The target is an aminoglycoside phosphotransferase domain-containing protein from Paenibacillus.

Target sequence: MYLMISLFDDSIYGWYALDIAIAATHAVWWGSPADDRKSKNEFTKQFLKEFLTGYFKHNDLDTYWVRQIPMFMDYRNICSYFWWLNSWDGDESRLSEFQQTAITQAINLIHNGQMFDGCDIQL

Starting nanobody, numbered sequentially along the chain: EVQLQESGGGLVQAGGSLRLSCAASGRDLDFYAMGWFRQAPGKEREFVAEINEDGDSTYYADSVKGRFTISRDNAKNTVYLQMNSLKPEDTAVYYCAAKFLVEKRYDYWGQGTQVTVSS

Computed backbone of the complex, before any changes:
């Protein structure tokens, strides 16, 4: 009984960490001062440091889940690639120049086994 | 997990200076408060100095205030302890430690570096 309840509670904390990762991902997309990988990674570190410091004043989240945030950010970026391809049936000719550039970069990162820009940090 | 490696220890005459370094790997120290501790033979490990994640807040044990300075360089993933006006009482193994964000416990520790101050 209590083990099953504990497992469900842990699953809920995973969703909280995912929500934080989504917020951080959006902050990088729209708030990063430069488009290069180093600038995005540094932006993410500063954003998460400030966000989590404030978050922990009123909330608890196990360090295990906090450390998954970069992976969840990477996952969120991958999902955007699949969403764009699904939306246009994989036909790149129906994509904007911005979307075509983003998909090409995503393919290169995935092919090379690299995390997306802004996600390559270690909490 | 974060791995911490101290360096810069050695033998020095009283009144001299040493700078200890603690290089971190595996984690970005941007998310960690850092501390230095020391343990003399037969004594309990004692706190020496602490610096927050951004480097703008420091705290020192009374026995080292005005003589020791903690600093950090997050770009190099490294923390430092500048030790001036060394005394024989400062002889100890010095440990670097890391504490994640606002947590109260130091969970990650280096192997230690020996500092010996001779008269």

All structures and outcomes here are computed predictions rather than measurements, so real binding may differ.

The first trial combines p.Arg27Val and p.Phe31Trp in the nanobody's CDR1, and the variant is predicted to bind more tightly than the start. Binder Arg27 hydrogen bonds to target Gln122, but also puts a positive charge beside target Arg67. Valine only grazes that patch and removes the likely repulsion. Trp31 keeps the old ring's packing against target Lys45, Leu48, Lys49 and Leu123, loses Ile121, and adds a hydrogen bond to the Gln122 backbone, which a phenylalanine side chain cannot make.

Nearby, binder Asp28 trades its hydrogen bonds with target Gln122 for a salt bridge to Lys45, and the backbones of binder Gly26 and Asp30 gain hydrogen bonds to target Arg67 and Lys49, respectively. Either mutation could account for the gain, and both are carried forward in the running best.

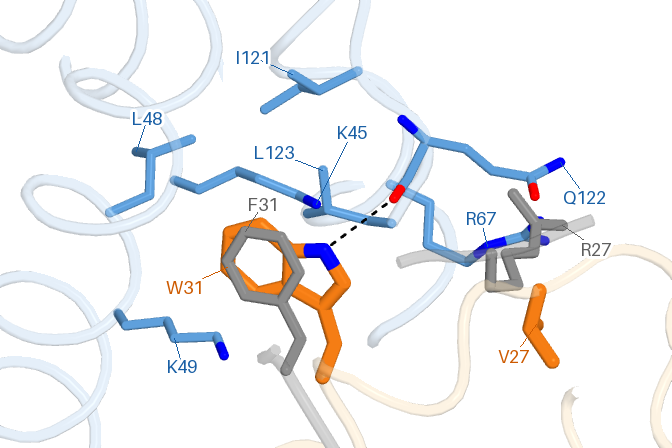
Binder mutations p.Phe31Trp and p.Arg27Val near target Lys45, Arg67, Gln122 and Leu123, with old side chains gray, new ones orange and target residues blue. The close-ups each come from a single predicted structure, whose polar contacts are dashed; some don't hold up in repeat predictions, and the text doesn't count them.

Pairing p.Asp54Tyr in CDR2 with p.Arg105Glu in CDR3 gives a design that ranks lower than the running best. Binder Asp54 forms a salt bridge with target Lys49, whereas tyrosine just rests against the lysine. Binder Arg105 pairs with target Asp62, whereas glutamate carries the same charge as that aspartate and finds no steady partner. Lost charge pairing is a plausible cause, though this trial cannot say at which site. Neither mutation is kept.

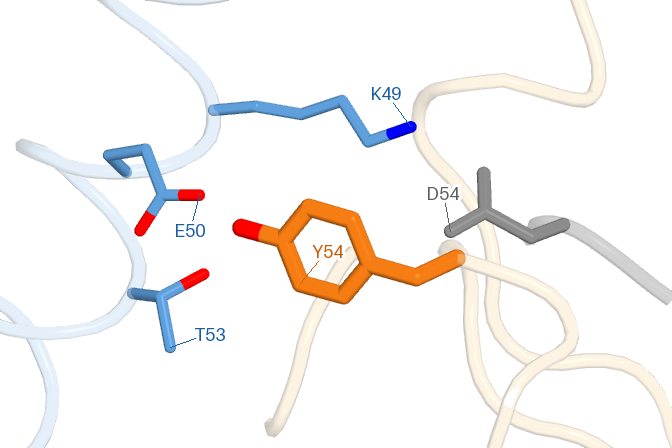
Binder mutation p.Asp54Tyr beside target Lys49, Glu50 and Thr53.

The CDR3 mutation p.Asp107Thr is predicted to be harmless, with no clear benefit. Binder Asp107 hydrogen bonds to target Thr63, which the threonine only brushes. Meanwhile, binder Glu103 picks up a hydrogen bond to that same target residue, and binder Tyr32 settles against target Leu123, so the changes may offset each other. The running best keeps Asp107.

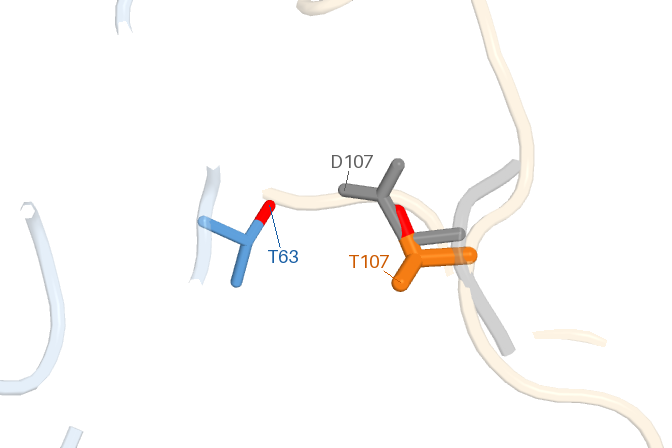
Binder mutation p.Asp107Thr next to target Thr63.

With p.Val27Glu in CDR1 and p.Glu103Asn in CDR3, predicted affinity is far lower. In the running best, Val27 lightly touches target Arg67, Gln122 and Leu123, and binder Glu103 lies against target Phe56. A glutamate near Arg67 looks attractive on paper, but the variant cannot be placed reliably on the target, so there are no new contacts to explain the drop. Both mutations are discarded.

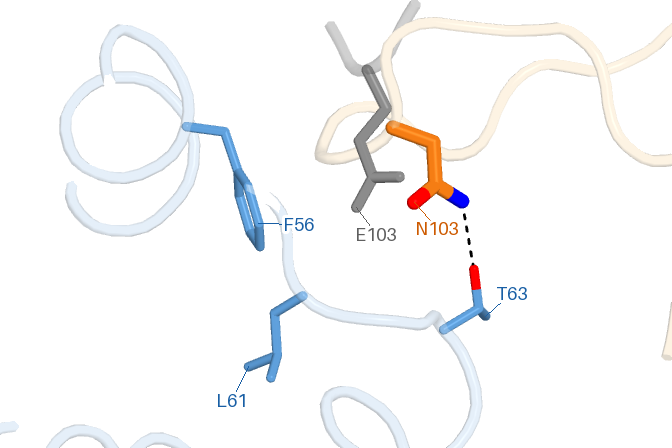
Binder mutation p.Glu103Asn with target Phe56, Leu61 and Thr63.

A trial of the CDR3 neighbours p.Phe100Asn and p.Leu101Ile ranks far lower. Binder Phe100 sits in a largely hydrophobic patch formed by target Leu52, Phe56, Thr63, Val66 and Leu123, and binder Leu101 also touches target Leu52. No dependable binding mode emerges for the variant. A small polar amide would probably cover that patch poorly, although the branching of isoleucine close to the backbone could also disturb the loop.

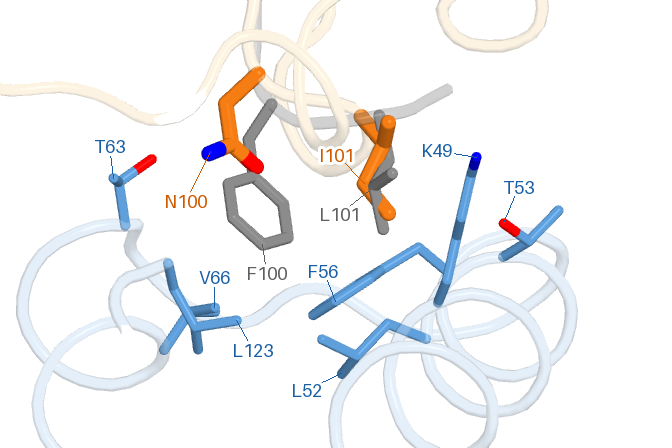
Binder mutations p.Phe100Asn and p.Leu101Ile among target Leu52, Phe56, Val66 and Leu123.

Together, p.Trp31Val and p.Phe100His are predicted to be very harmful, and the nanobody's position on the target becomes uncertain. Valine has neither the broad surface that binder Trp31 lays across target Lys45, Leu48, Lys49 and Leu123 nor a side-chain donor for the Gln122 backbone. Histidine keeps a ring at binder position 100, but a smaller, more polar one. The pair likely weakens hydrophobic packing in CDR1 and CDR3 at once.

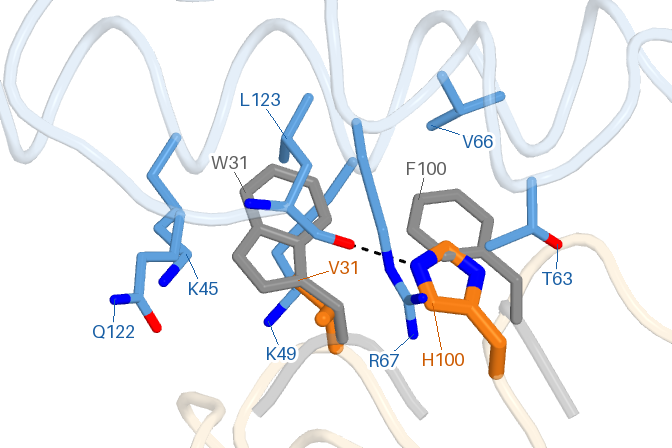
Binder mutations p.Trp31Val and p.Phe100His with target Lys45, Lys49, Val66 and Leu123.

The variant carrying p.Gly26Lys in CDR1 and p.Phe100Trp in CDR3 is predicted to bind much more weakly. The backbone of binder Gly26 hydrogen bonds to target Arg67, so lysine would bring a like charge near that arginine while restricting the backbone. Tryptophan may be too bulky for the space binder Phe100 fills. Both ideas remain guesses, since the modelled complex is unreliable.

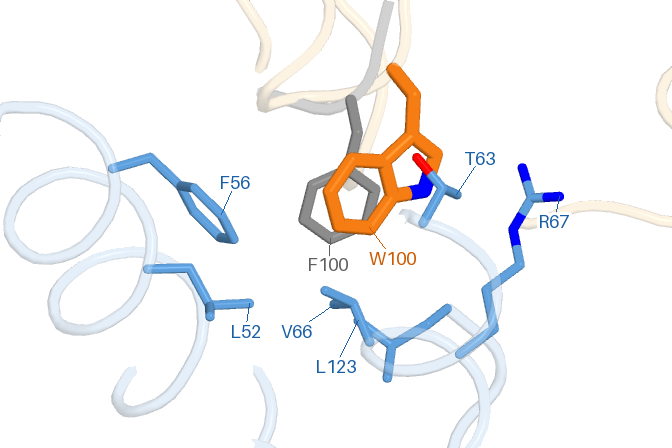
Binder mutation p.Phe100Trp among target Leu52, Phe56, Thr63, Val66 and Leu123.

Combining p.Tyr32Ala in CDR1 with p.Arg105Lys in CDR3 lowers predicted affinity sharply. Binder Tyr32 only skims target Thr63, Arg67 and Leu123, and lysine could in principle preserve the salt bridge from binder Arg105 to target Asp62. The old contacts therefore hardly explain so large a loss, and the variant offers no trustworthy new ones. One possibility is that the tyrosine ring supports the shape of the binding loops.

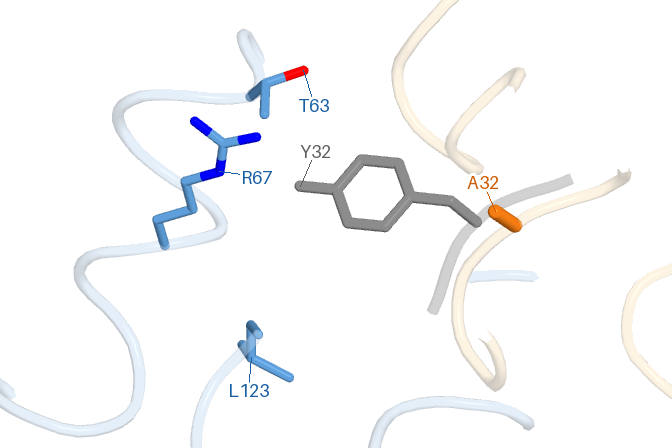
Binder mutation p.Tyr32Ala near target Thr63, Arg67 and Leu123.

On its own, p.Phe100Tyr ranks far lower than the running best. The only addition is a hydroxyl on the ring that nestles among target Leu52, Phe56, Thr63, Val66 and Leu123, yet the nanobody no longer docks convincingly. This isolates binder position 100 as highly sensitive. The patch probably lacks either room for the hydroxyl or a well-placed partner to pay for burying it, and Phe100 stays.

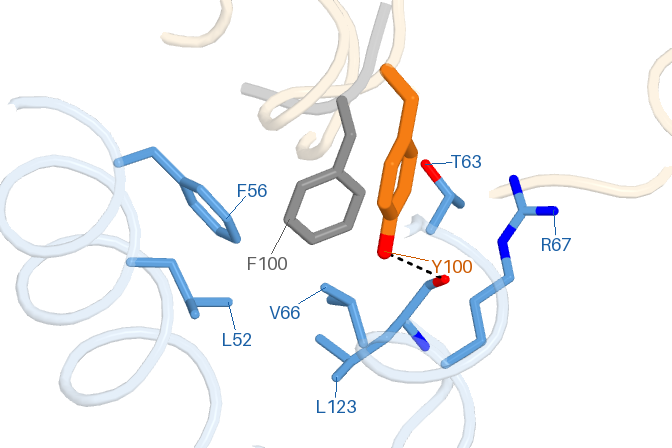
Binder mutation p.Phe100Tyr with target Leu52, Phe56, Thr63, Val66 and Leu123.

In CDR1, p.Gly26Thr is predicted to be harmful. The backbone hydrogen bond at this position moves from target Arg67 to Gln122, and binder Tyr32 and Tyr108 bond to the arginine instead. However, binder Phe100 and Asp107 lose their contacts with target Thr63, and binder Val102 leaves target Thr53. Glycine's flexibility may let CDR1 settle without pulling CDR3 out of place, and it is retained.

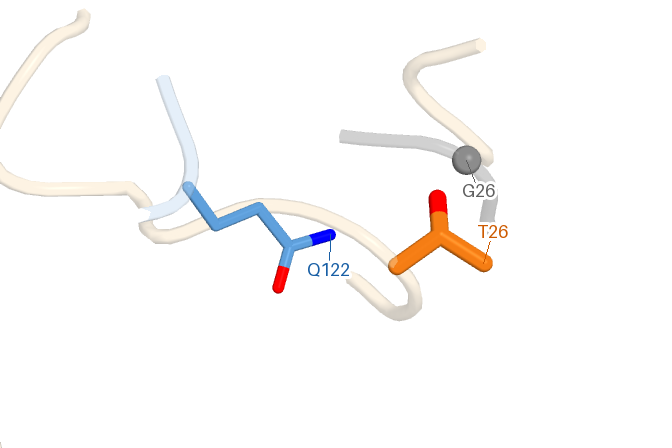
Binder mutation p.Gly26Thr beside target Gln122.

Predicted affinity is about unchanged with p.Asp54Glu in CDR2. The longer side chain keeps the negative charge but loses the salt bridge to target Lys49 and makes no lasting contact in its place. That suggests the bridge is dispensable, and that the earlier loss with p.Asp54Tyr and p.Arg105Glu owes more to the tyrosine or to the charge reversal. The running best keeps Asp54.

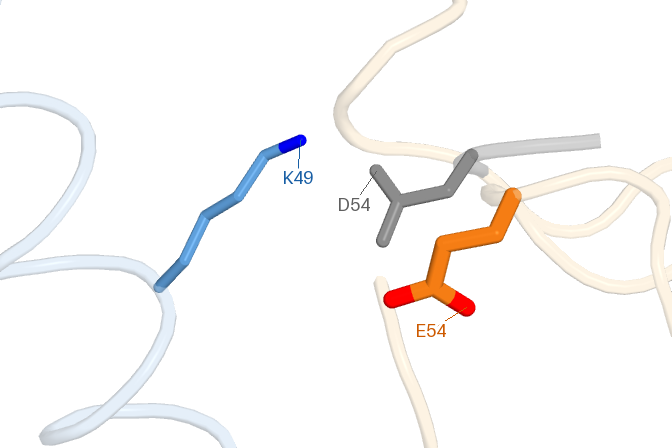
Binder mutation p.Asp54Glu next to target Lys49.

With p.Tyr108Ser in CDR3, the nanobody is predicted to bind more weakly. Its Tyr108 leans on target Thr63, while the short serine makes no consistent contact. Binder Tyr32 gains a hydrogen bond to target Arg67, but binder Gly26 loses its own, and binder Phe100 and Val102 come away from target Thr63 and Thr53, respectively. A large ring here seems to help seat the surrounding interface, and serine is not adopted.

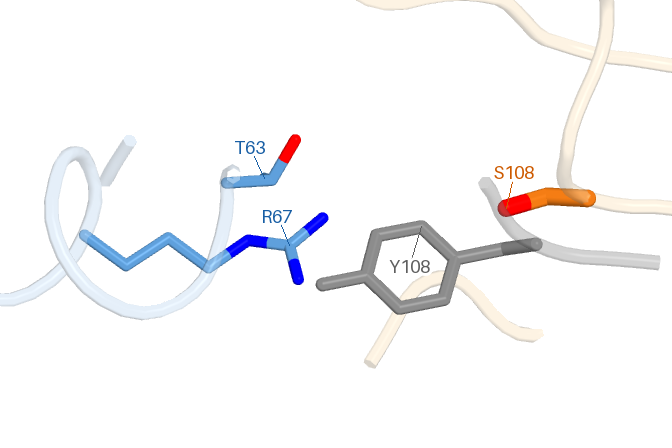
Binder mutation p.Tyr108Ser near target Thr63 and Arg67.

The CDR3 pair p.Phe100Gly and p.Val102Tyr ranks far lower. Glycine removes the whole side chain from the target patch around Leu52 and Val66, and tyrosine adds bulk where binder Val102 meets target Thr53. The prediction settles on no credible complex. Given the other results at position 100, losing the phenylalanine could be enough, so this says little about tyrosine at 102.

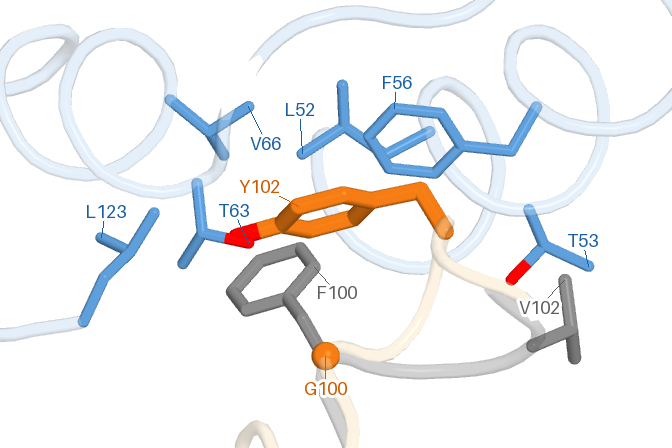
Binder mutations p.Val102Tyr and p.Phe100Gly, overlaid on the earlier design's pose, with target Leu52, Thr53, Phe56 and Val66.

Introducing p.Leu101Phe and p.Tyr108Phe into CDR3 gives higher predicted affinity. Binder Leu101 touches target Leu52, whereas the new ring lies against target Lys49, whose long aliphatic stem can suit an aromatic face. Binder position 108 keeps its ring, sheds the hydroxyl and shifts from target Thr63 to light contact with Arg67. Binder Val102 moves from target Thr53 to Phe56, which binder Phe100 releases, and binder Tyr32 closes onto target Leu123. The benefit may come from this repacking, with neither mutation tested alone. Both join the running best.

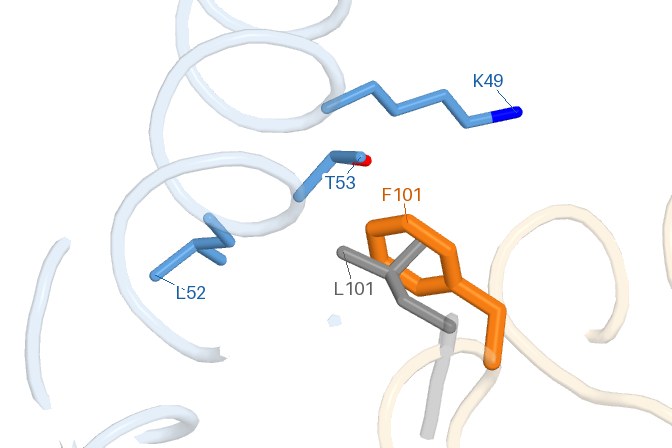
Binder mutation p.Leu101Phe beside target Lys49, Leu52 and Thr53.

The single CDR1 mutation p.Tyr32Thr is predicted to be very harmful. Binder Tyr32 now rests on target Leu123, and threonine holds no stable contact. The hydrogen bonds from binder Gly26 to target Gln122 and from binder Asp107 to target Thr63 also go, although binder Asp54 regains its bridge to target Lys49. As in the trial containing p.Tyr32Ala, the ring appears to matter beyond its own modest contact, perhaps by bracing the loops.

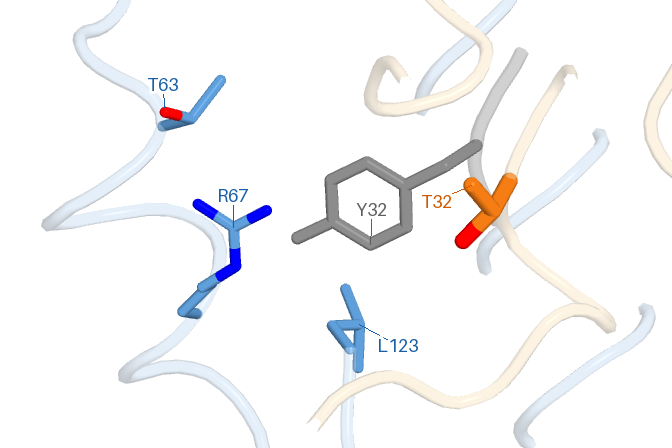
Binder mutation p.Tyr32Thr with target Thr63, Arg67 and Leu123.

A design with p.Val27Ser and p.Trp31Tyr in CDR1 ranks far lower than the running best. Binder Ser27 replaces valine's glancing contacts with a hydrogen bond to the target Leu123 backbone. Binder Tyr31 bonds to the backbone of target Lys45 instead of Gln122, and still meets Lys45, Lys49 and Leu123, but not Leu48. Binder Gly26 loses its bonds to target Arg67 and Gln122, and binder Phe100 loses target Leu52. Despite gains at binder Asp28, Asp54 and Glu103, the new contacts apparently cannot make up for the lost leucine packing and backbone anchoring.

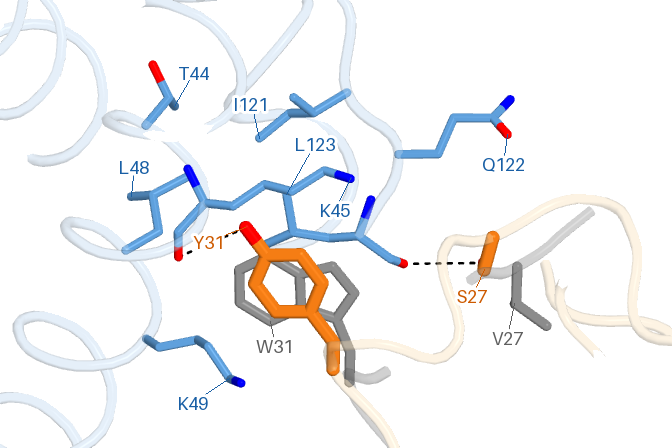
Binder mutations p.Trp31Tyr and p.Val27Ser among target Lys45, Leu48, Lys49, Gln122 and Leu123.

Reversing a CDR3 charge with p.Glu103Lys is predicted to be helpful. Binder Glu103 lies against target Phe56 with its carboxylate close to target Asp60, a pairing of like charges. Lysine keeps the Phe56 contact, forms a salt bridge with Asp60 and hydrogen bonds to the backbone of target Leu61. Binder Asp107 also gains packing against target Thr63. Turning repulsion into attraction while preserving the nonpolar contact is the likely explanation, and Lys103 enters the running best.

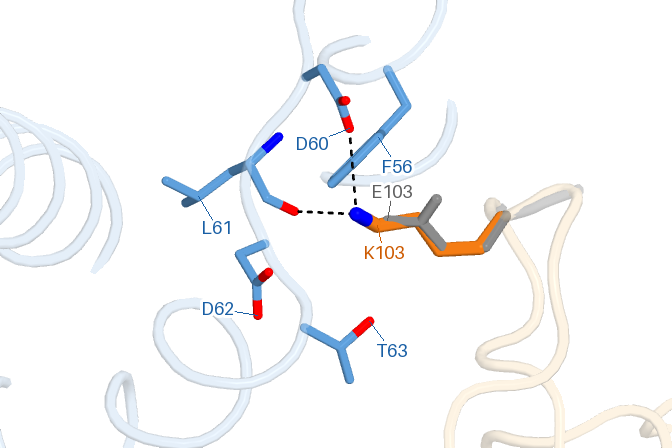
Binder mutation p.Glu103Lys near target Phe56, Asp60 and Leu61.

With p.Gly26Ser and p.Asp28Tyr in CDR1, the design is predicted to bind more weakly. Binder Ser26 retains the backbone hydrogen bond to target Arg67 but not the one to Gln122. Binder Tyr28 still touches target Gln122 but cannot reproduce the aspartate's salt bridge with target Lys45. Either loss could be responsible, and a restored bridge from binder Asp54 to target Lys49 does not appear to compensate. Neither mutation is kept.

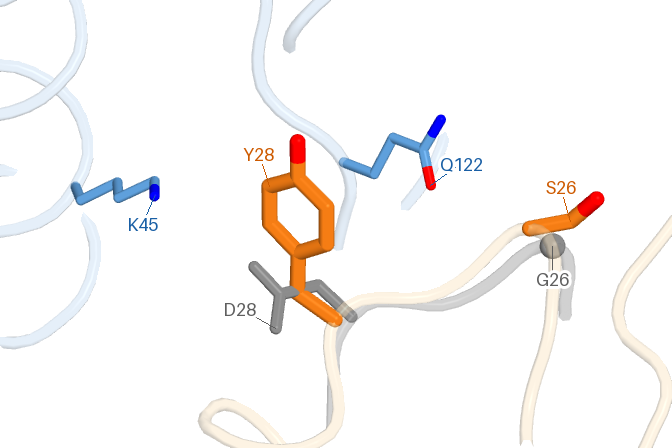
Binder mutations p.Gly26Ser and p.Asp28Tyr beside target Lys45 and Gln122.

The best design overall carries p.Arg27Val, p.Phe31Trp, p.Leu101Phe, p.Glu103Lys and p.Tyr108Phe. It ranks far higher than the starting nanobody, and its interface is predicted with confidence.

Final sequence: EVQLQESGGGLVQAGGSLRLSCAASGVDLDWYAMGWFRQAPGKEREFVAEINEDGDSTYYADSVKGRFTISRDNAKNTVYLQMNSLKPEDTAVYYCAAKFFVKKRYDFWGQGTQVTVSS

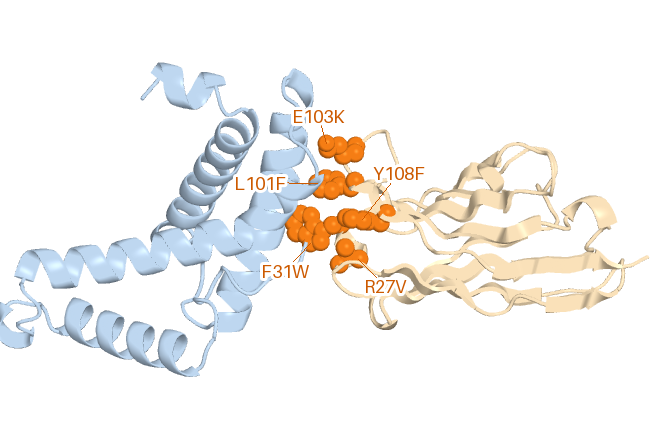
The whole final complex, with the target pale blue, the binder pale orange and side chains that differ from the start as orange spheres.

Against this target, the predictions favor an aromatic core on the binder. Phe100 covers target Leu52, Thr63, Val66 and Leu123. Binder Trp31 spans target Lys45, Leu48, Lys49 and Leu123 while bonding to the Gln122 backbone, and binder Tyr32 adds a ring against target Leu123. Phenylalanines at binder positions 101 and 108, facing target Lys49 and Arg67, are favored as a pair.

Around that core, they favor matched charges: lysine at binder position 103 for target Asp60 and, on the weaker evidence of paired mutations, Asp28 for target Lys45, a neutral valine at 27 beside target Arg67, and arginine retained at 105. Glycine is preferred at binder position 26, where the backbone makes the hydrogen bonds, while positions 54 and 107 tolerate the modest changes tried alone. The predictions argue against replacing binder Phe100, even with tyrosine, shrinking the rings at 31, 32 or 108, placing like charges near target Asp60 or Arg67, and giving up hydrophobic packing in exchange for new hydrogen bonds.